Tuning a minibinder against a Dasania DUF4440 protein

The starting design is a 63-residue minibinder that lays two helices across the strands and neighbouring loops of its target, a DUF4440 domain-containing protein from Dasania.

Target sequence: MSAANADSKTVDIKGGASDKALQAFKQAIRKKYDLKERAFKENDVMGLVDGFYAKNALLVEEKKVVNGYEQVVKMYEELVPGAKSVGIQSNYTYLSKEGSVGYDYTTFHVSLVDGNEFDLKLLFIWEKINGEWFCISDMYIPGKF

Starting design: MSEEDFDESEALKLLEKASEEFRDIMFDEDDFDDEEFPKHLKEFSERLEEKLEILLEAREKRQ

The two are predicted to dock like this:
């Protein structure tokens, strides 16, 4: 009996695609977040990158943009060993009127192997490609919603 | 890969600007009431979508 209902801080942002399409989007990307959370626990960099990110995704870091498959893989090879686990909670979700690009503003919690923990406000930008959702870009700042 | 350099450079600049705007919105979150904040996020998402058009075109040129 998780506190998911009681702790639901998710806001469905209106004015875009239909509610039905938005709920389907939310369900599909939750599976992607589950994949990412599991990949960190299992140190499965390739499974994470292949299942989550579009091949030419652009990830905005503090000082540079990580561009494309090879650079994304290298980034996660450096990050994953230091992370004990990550937890991703959607806070605000918007699906464009066309239903093909979605925006999920999340709290991304990191637990490091050294015992330190921190949160990121992390925007994942999603595109539906051949019937499947992939993250095409993300950006973040320290903090939580 | 030279064609990617042209599109990539423009996409990087647009994303860097978007990340600065994103940071400002996140930084000011506590200054806005609960009903206005989602509207700000919607508006930002729509502006970002316009900027992402360049990225989508670059991806089409690769494959």
């Amino acid at each position: 009996m998780s506190a998911a209902n009681a702790d639901s801080k998710t806001v469905d942002i209106k004015g875009g695609a239909s509610d039905k399409a938005l709920q389907a989007f939310k369900q599909a990307i939750r599976k992607k977040y589950d994949l990412k959370e599991r990949a960190f626990k299992e140190n499965d960099v390739m499974g994470l990158v292949d299942g989550f990110y579009a091949k030419n995704a652009l990830l905005v870091e503090e000082k540079k943009v990580v561009n494309g498959y090879e650079q994304v893989v290298k980034m996660y090879e450096e990050l994953v060993p230091g992370a004990k686990s990550v937890g991703i909670q959607s806070n605000y979700t918007y699906l464009s009127k066309e239903g093909s690009v979605g925006y999920d503003y999340t709290t991304f919690h990191v637990s490091l192997v050294d015992g330190n923990e921190f949160d990121l406000k992390l925007l994942f930008i999603w595109e539906k490609i051949n019937g499947e959702w992939f993250c095409i870009s993300d950006m973040y700042i320290p903090g939580k919603f | 890969m030279s064609e990617e350099d042209f599109d990539e450079s423009e996409a990087l600049k647009l994303l860097e600007k978007a990340s600065e705007e994103f940071r400002d919105i996140m930084f000011d979150e506590d200054d806005f009431d609960d009903e206005e904040f989602p509207k700000h996020l919607k508006e930002f998402s729509e502006r970002l979508e316009e900027k992402l058009e360049i990225l989508l075109e670059a991806r089409e040129k690769r494959q």

On binder helix 1, L15 meets target L58, V60 and V65, while F22 and M26 cover a largely hydrophobic patch around target L123, M139 and I141. On helix 2, F37, L41, S45 and L48 follow the target tyrosines Y92, Y94, Y103 and Y105.

All structures and binding outcomes here are computed, not measured. Each step makes one or more swaps in the baseline, the best binder design so far.

1. Q: Does F22E disrupt the binder's association with the target? A: Yes, severely, according to the prediction. F22 nestles among target Y105, L123, M139, Y140 and I141, but the glutamate variant cannot be placed reliably. Trading an aromatic ring for a charge is probably costly in such nonpolar surroundings. The starting design remains the baseline.

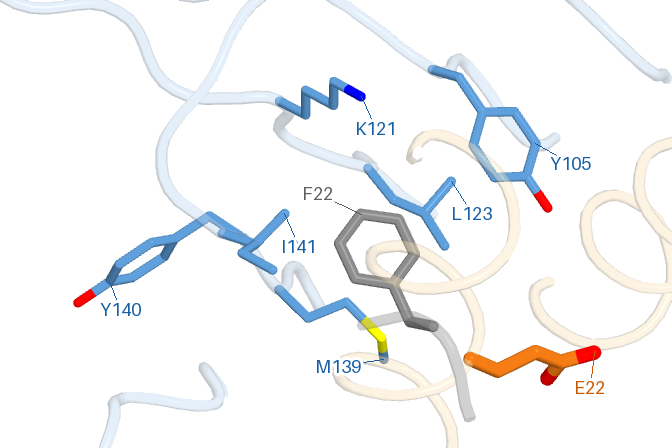
F22E laid onto the earlier pose, with the old side chain gray, the new one orange and target residues, including Y105, L123 and M139, blue. The close-ups each come from a single predicted structure, whose polar contacts are dashed; the text goes by what most predictions agree on, which may be fewer bonds.

2. Q: Is complex formation favoured or disfavoured by E8N, F22L and L41M? A: Disfavoured in the model, so they are dropped. N8 preserves the hydrogen bond to target N67, but L22 no longer reaches target Y140 and I141, and M41 loses target I13, Y92 and the backbone hydrogen bond to Y105. Thinner packing may be responsible, though no swap is isolated.

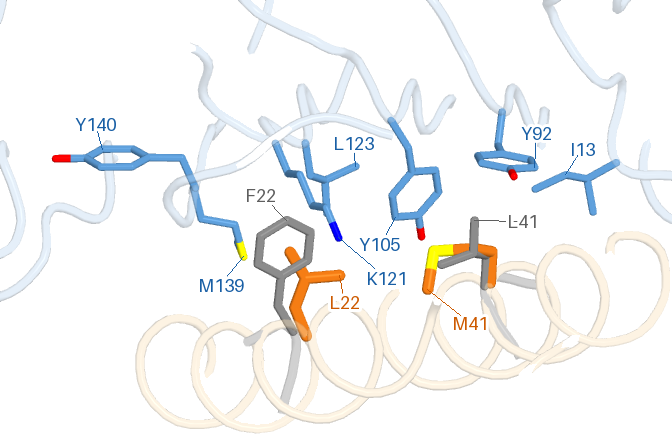
F22L and L41M near target I13, Y92, Y105, L123 and M139.

3. Q: Would F22L, R23D and E29D make a stronger or weaker binder? A: Weaker, by prediction, and the baseline stands. L22 retains only target Y105 and I141, position 23 shifts from target I141 to P142, and D29 gives up the salt bridge to target K121. Binder M26 also loses that lysine. Any of these shorter side chains could contribute.

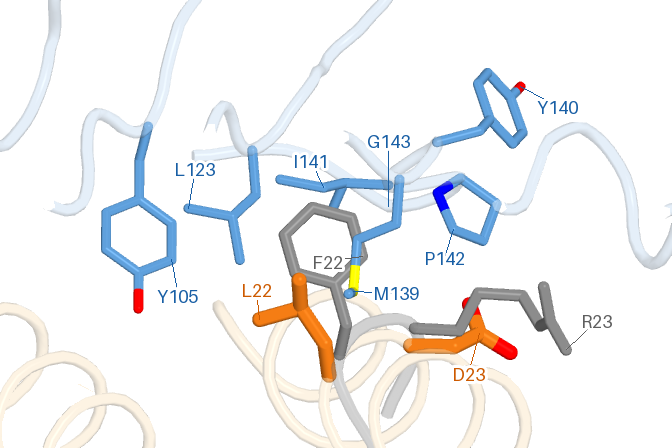
F22L and R23D near target Y105, I141 and P142.

4. Q: Would I regret ordering E29I with L52Y, binding-wise? A: Not really; predicted binding is about the same. I29 exchanges the salt bridge to target K121 for contact with target F145, while Y52 moves from target I125 to I136 and S137. Gains and losses may cancel, and neither swap is kept.

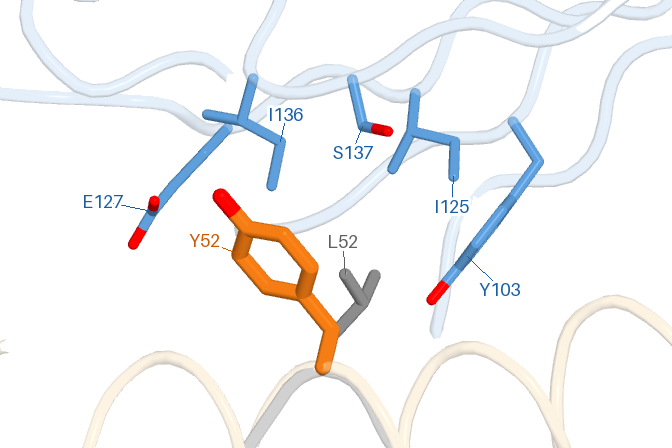
L52Y beside target I125, I136 and S137.

5. Q: If you tried S45P, what would you anticipate for binding? A: A predicted decline, so serine stays. Proline still touches target Y94 and Y103, but the hydrogen bonds to target Y103 and Y105 disappear, and nearby binder E46 and L48 lose contacts too. Proline lacks the backbone NH that a helix relies on, so local distortion is a likely cause.

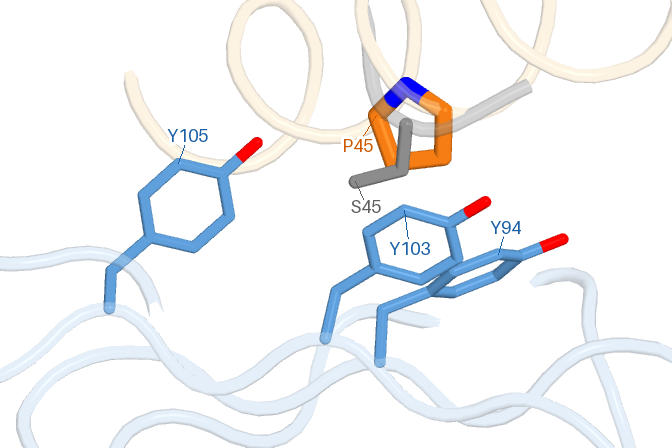
S45P beside target Y94, Y103 and Y105.

6. Q: Do L12F, E46L and L48K disrupt association? A: Yes, predicted association falls sharply, and all are discarded. Previously L12 touched target V65, E46 hydrogen-bonded to target Y94, and L48 lay against target Y103 and I125. Now no dependable binding arrangement emerges. Burying lysine's charge is a plausible problem, but the other swaps could share the blame.

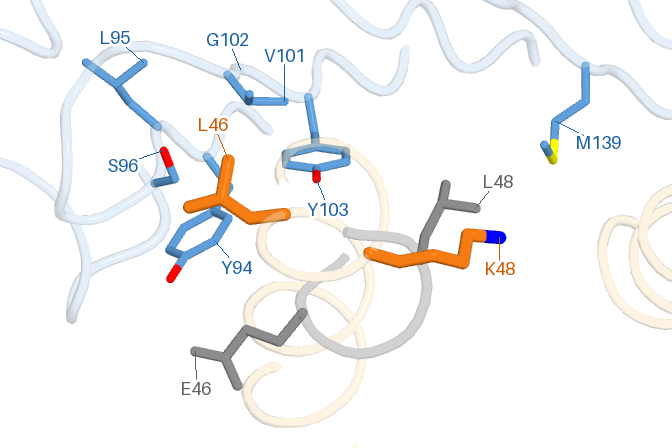
L48K and E46L laid onto the earlier pose, near target Y94, V101 and Y103.

7. Q: Is complex formation favoured or disfavoured by E46I? A: Neither; the computed result is much the same. Isoleucine cannot hydrogen-bond to target Y94 and only grazes it, which suggests that the glutamate's bond is dispensable. The baseline is unchanged.

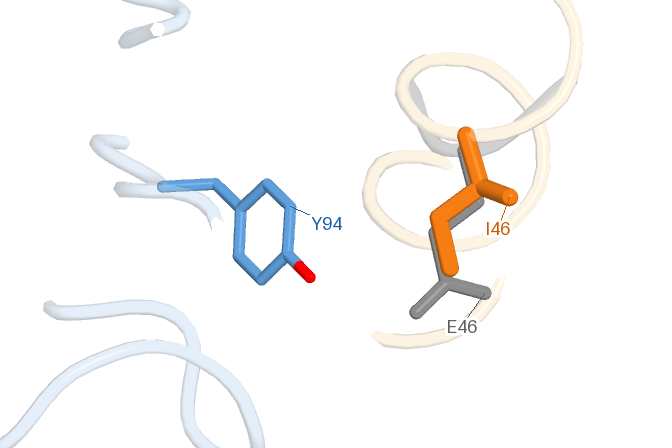
E46I next to target Y94.

8. Q: If E29Q were made, would you call the result a stronger or weaker binder? A: Stronger, as modelled, and E29Q joins the baseline. The salt bridge to target K121 becomes a hydrogen bond, and Q29 also rests against target F145. A neutral amide may suit a spot shared by a lysine and an aromatic ring. Farther away, binder R59 gains a hydrogen bond to target N67.

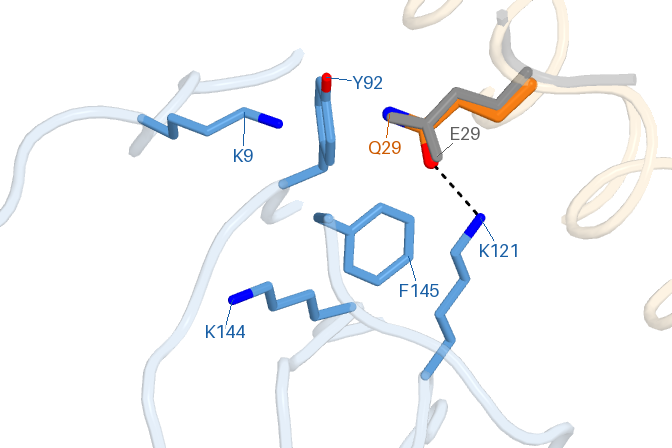
E29Q near target K121, K144 and F145.

9. Q: Is S45V something I'd regret ordering? A: Not really; expected binding hardly moves, and the swap is left out. Valine forfeits serine's hydrogen bonds to target Y103 and Y105 but fits against both rings and target Y94. Nonpolar contact apparently makes up the difference.

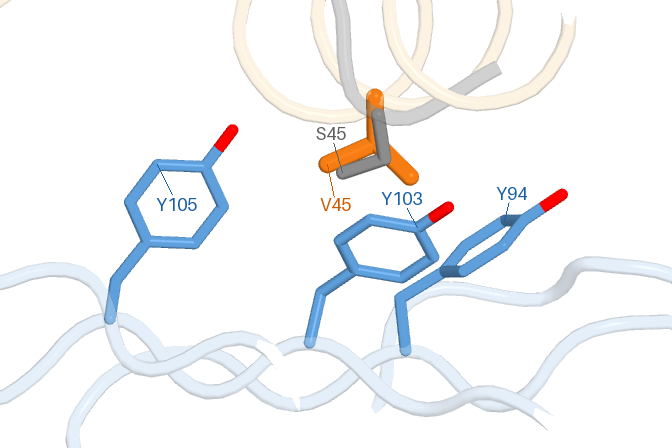
S45V among target Y94, Y103 and Y105.

10. Q: What outcome would you anticipate from E8Q? A: Essentially no change in predicted binding. In this baseline E8 only brushes target N67, and glutamine does likewise, so removing the charge seems to matter little. E8 stays.

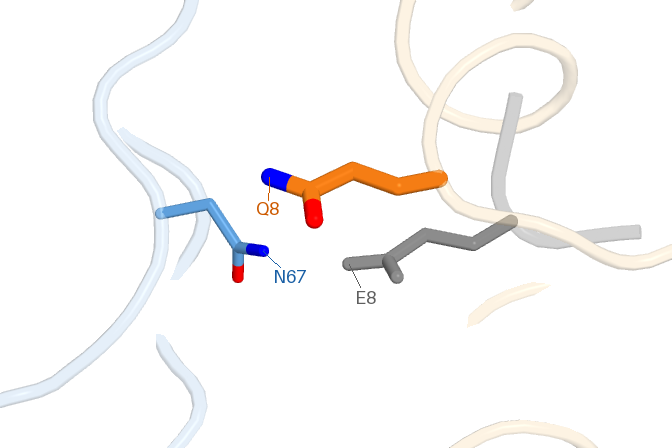
E8Q next to target N67.

11. Q: Does D34E disrupt association with the target? A: No, modelled association is about the same. This binder loop position has no lasting contact with the target with either acid. Some helix 2 contacts rearrange without evident benefit, and the baseline holds.

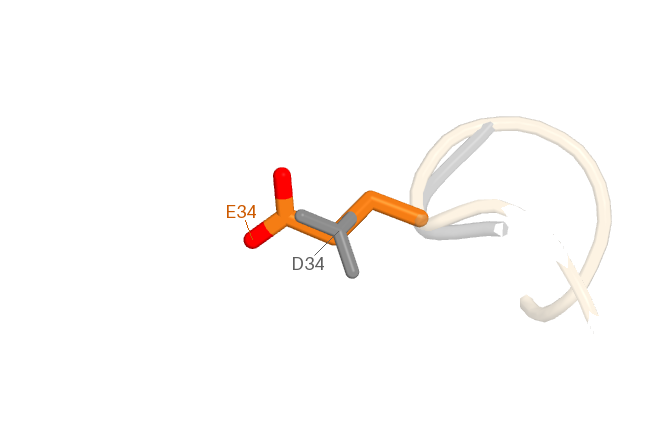
D34E, with no target residue near enough to draw.

12. Q: Is complex formation favoured or disfavoured by F37W, L41M and S45D? A: Strongly disfavoured in the prediction, so none is kept. W37 gains a hydrogen bond to target Y92 but loses target F145. M41 loses the backbone hydrogen bond to target Y105, and D45 lets go of target Y94 and Y103. A charge among these tyrosines may be unwelcome, although the swaps cannot be judged separately.

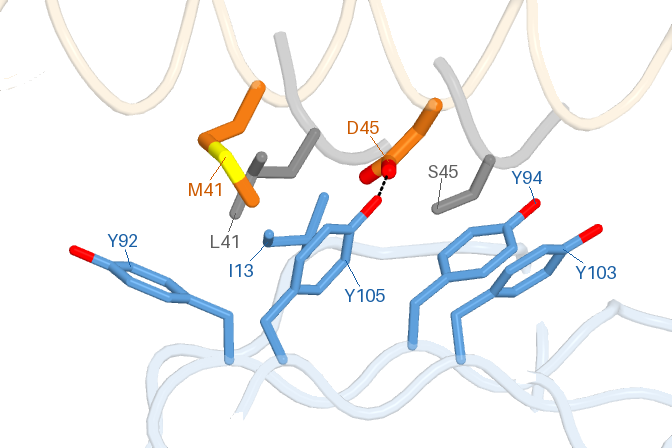
S45D and L41M near target Y92, Y94, Y103 and Y105.

13. Q: Would E53Q give a stronger or weaker binder? A: Neither; predicted strength is comparable to before. Neither glutamate nor glutamine at this helix 2 position steadily engages the target in these models, which probably explains the indifference. E53 remains.

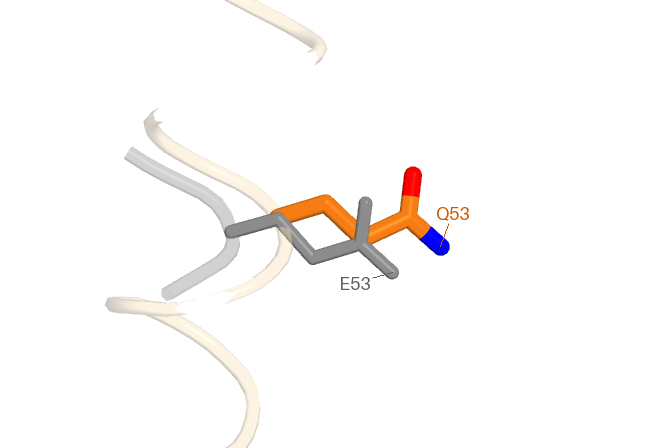
E53Q, with no target residue close enough to show.

14. Q: Would I regret ordering L41G? A: Probably; computed binding gets worse, so leucine stays. Glycine keeps the backbone hydrogen bond to target Y105 but has no side chain to fill the space between target I13, Y92 and Y105. That loss, perhaps with a floppier helix, seems to outweigh a new salt bridge from binder D30 to target K121.

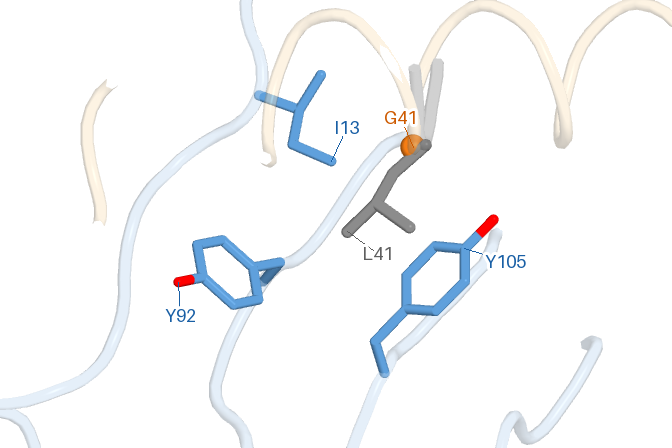
L41G beside target I13, Y92 and Y105.

15. Q: If you tried L48I, what would you expect? A: Essentially no change in modelled binding. Leucine touches target I125 and M139 in this baseline, and isoleucine keeps both while adding target Y103. The site appears to accept either similarly sized hydrophobic shape, and the swap is not adopted.

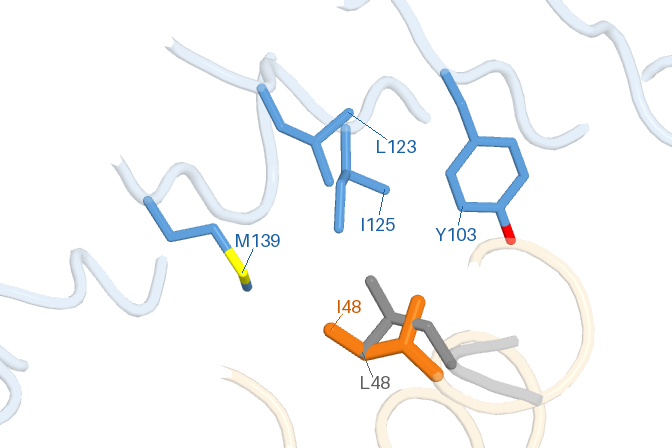
L48I near target Y103, I125 and M139.

16. Q: Do F22P, F37L and E49D disrupt association? A: Yes, the predicted loss is large, and the baseline stands. The variant has no trustworthy placement, so new contacts cannot be read. Before, F22 filled the patch around target L123, F37 touched target Y92 and F145, and E49 hydrogen-bonded to target Y103. Proline is a natural suspect, since it removes the ring and may bend helix 1, but it is not tested alone.

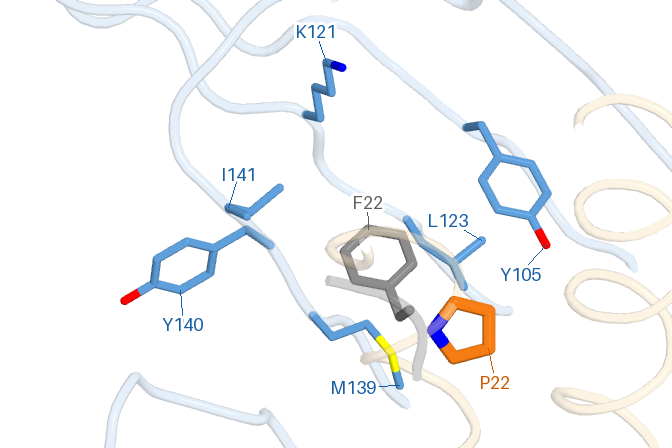
F22P laid onto the earlier pose, near target Y105, L123 and M139.

17. Q: Is complex formation favoured or disfavoured by E8Q, A11K and S45V together? A: Favoured in the model, and all three enter the baseline. Where E8 merely skimmed target N67, Q8 hydrogen-bonds to it and to the backbone of target N56, and leans on target L58. K11 lightly touches target N56 and L58, where alanine had no steady contact. V45 again trades hydrogen bonds for tyrosine packing, and binder R59 gains a salt bridge to target E127. E8Q and S45V were each neutral alone, so the gain may come from A11K or from the combination.

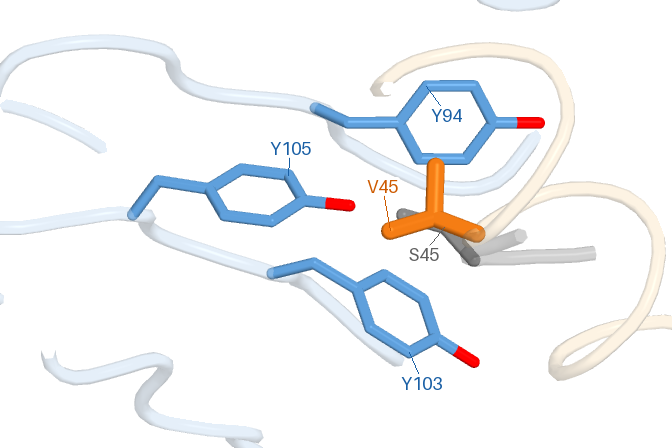
S45V against target Y94, Y103 and Y105.

18. Q: Would L15Y with L48F make a stronger or weaker binder? A: Weaker, by prediction, so both are dropped. Y15 adds target V60 to its contacts with target L58 and S137, and F48 adds target I125 to Y103. However, binder Q8, E16 and S19 lose target L58, V65 and M139, respectively. The larger rings may gain their contacts by nudging helix 1 out of place.

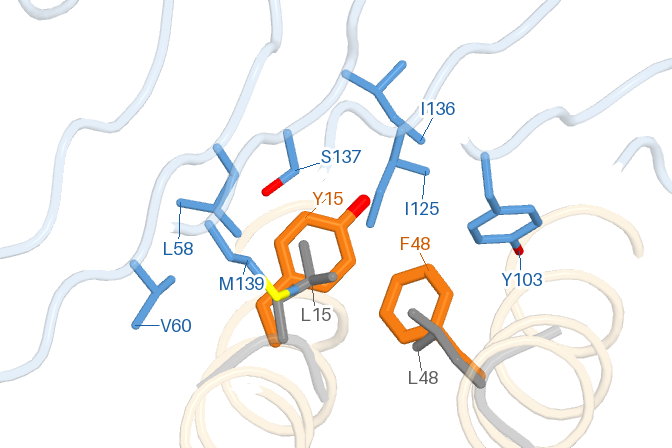
L15Y and L48F near target L58, V60, Y103, I125 and S137.

19. Q: Are L15M and E49D swaps I'd regret ordering? A: No, predicted binding improves, and both are kept. M15 stays on target S137 and reaches target I125 in place of L58. D49 hydrogen-bonds to target Y103 and no longer sits close to the negative charge of target E98. Binder E53 now hydrogen-bonds to target S96 and touches target V101. Methionine's flexibility and reduced repulsion could both help, but their shares are unknown.

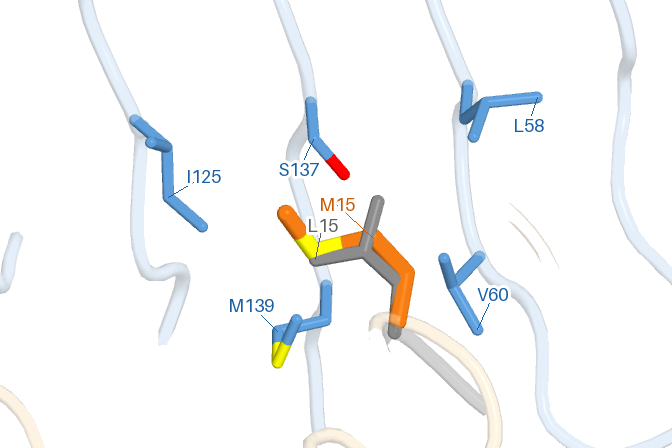
L15M near target L58, I125 and S137.

The best design comes from step 19 and carries E8Q, A11K, L15M, E29Q, S45V and E49D. It is predicted to bind far better than the start, with a confidently modelled interface.

Final design: MSEEDFDQSEKLKLMEKASEEFRDIMFDQDDFDDEEFPKHLKEFVERLDEKLEILLEAREKRQ

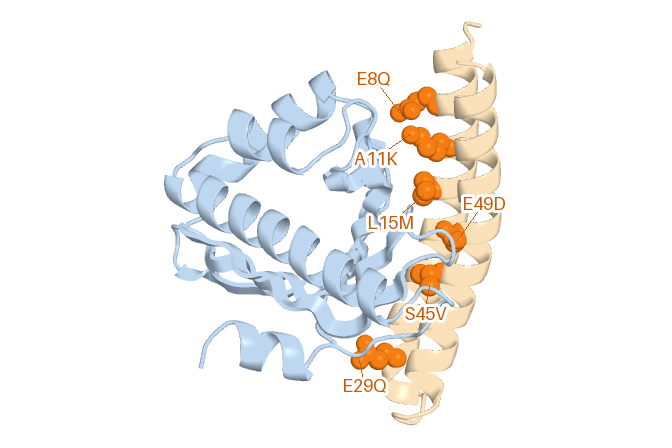
The final complex, with the target pale blue, the binder pale orange and side chains that differ from the start as orange spheres.

Against this target, the predictions favour a hydrophobic centre: phenylalanine at binder position 22 against target Y105, L123 and M139, with binder M26 alongside, and leucine at 41 against target Y92 and Y105. Binder position 45 suits a small uncharged residue, serine or valine, and 48 accepts leucine or isoleucine.

Around that centre, they favour glutamine at binder position 29, touching both target K121 and F145. Glutamine at 8 with lysine at 11 and valine at 45, and flexible methionine at 15 with the shorter acid at 49, are supported as groups. The single swaps at binder positions 34, 46 and 53 make little difference.

The predictions argue against a negative charge at binder position 22, glycine at 41 and proline at 45. With less certainty, because other swaps came along, they also discourage leucine or proline at 22, charges at 45 or 48, and bulky rings at 15 and 48 together.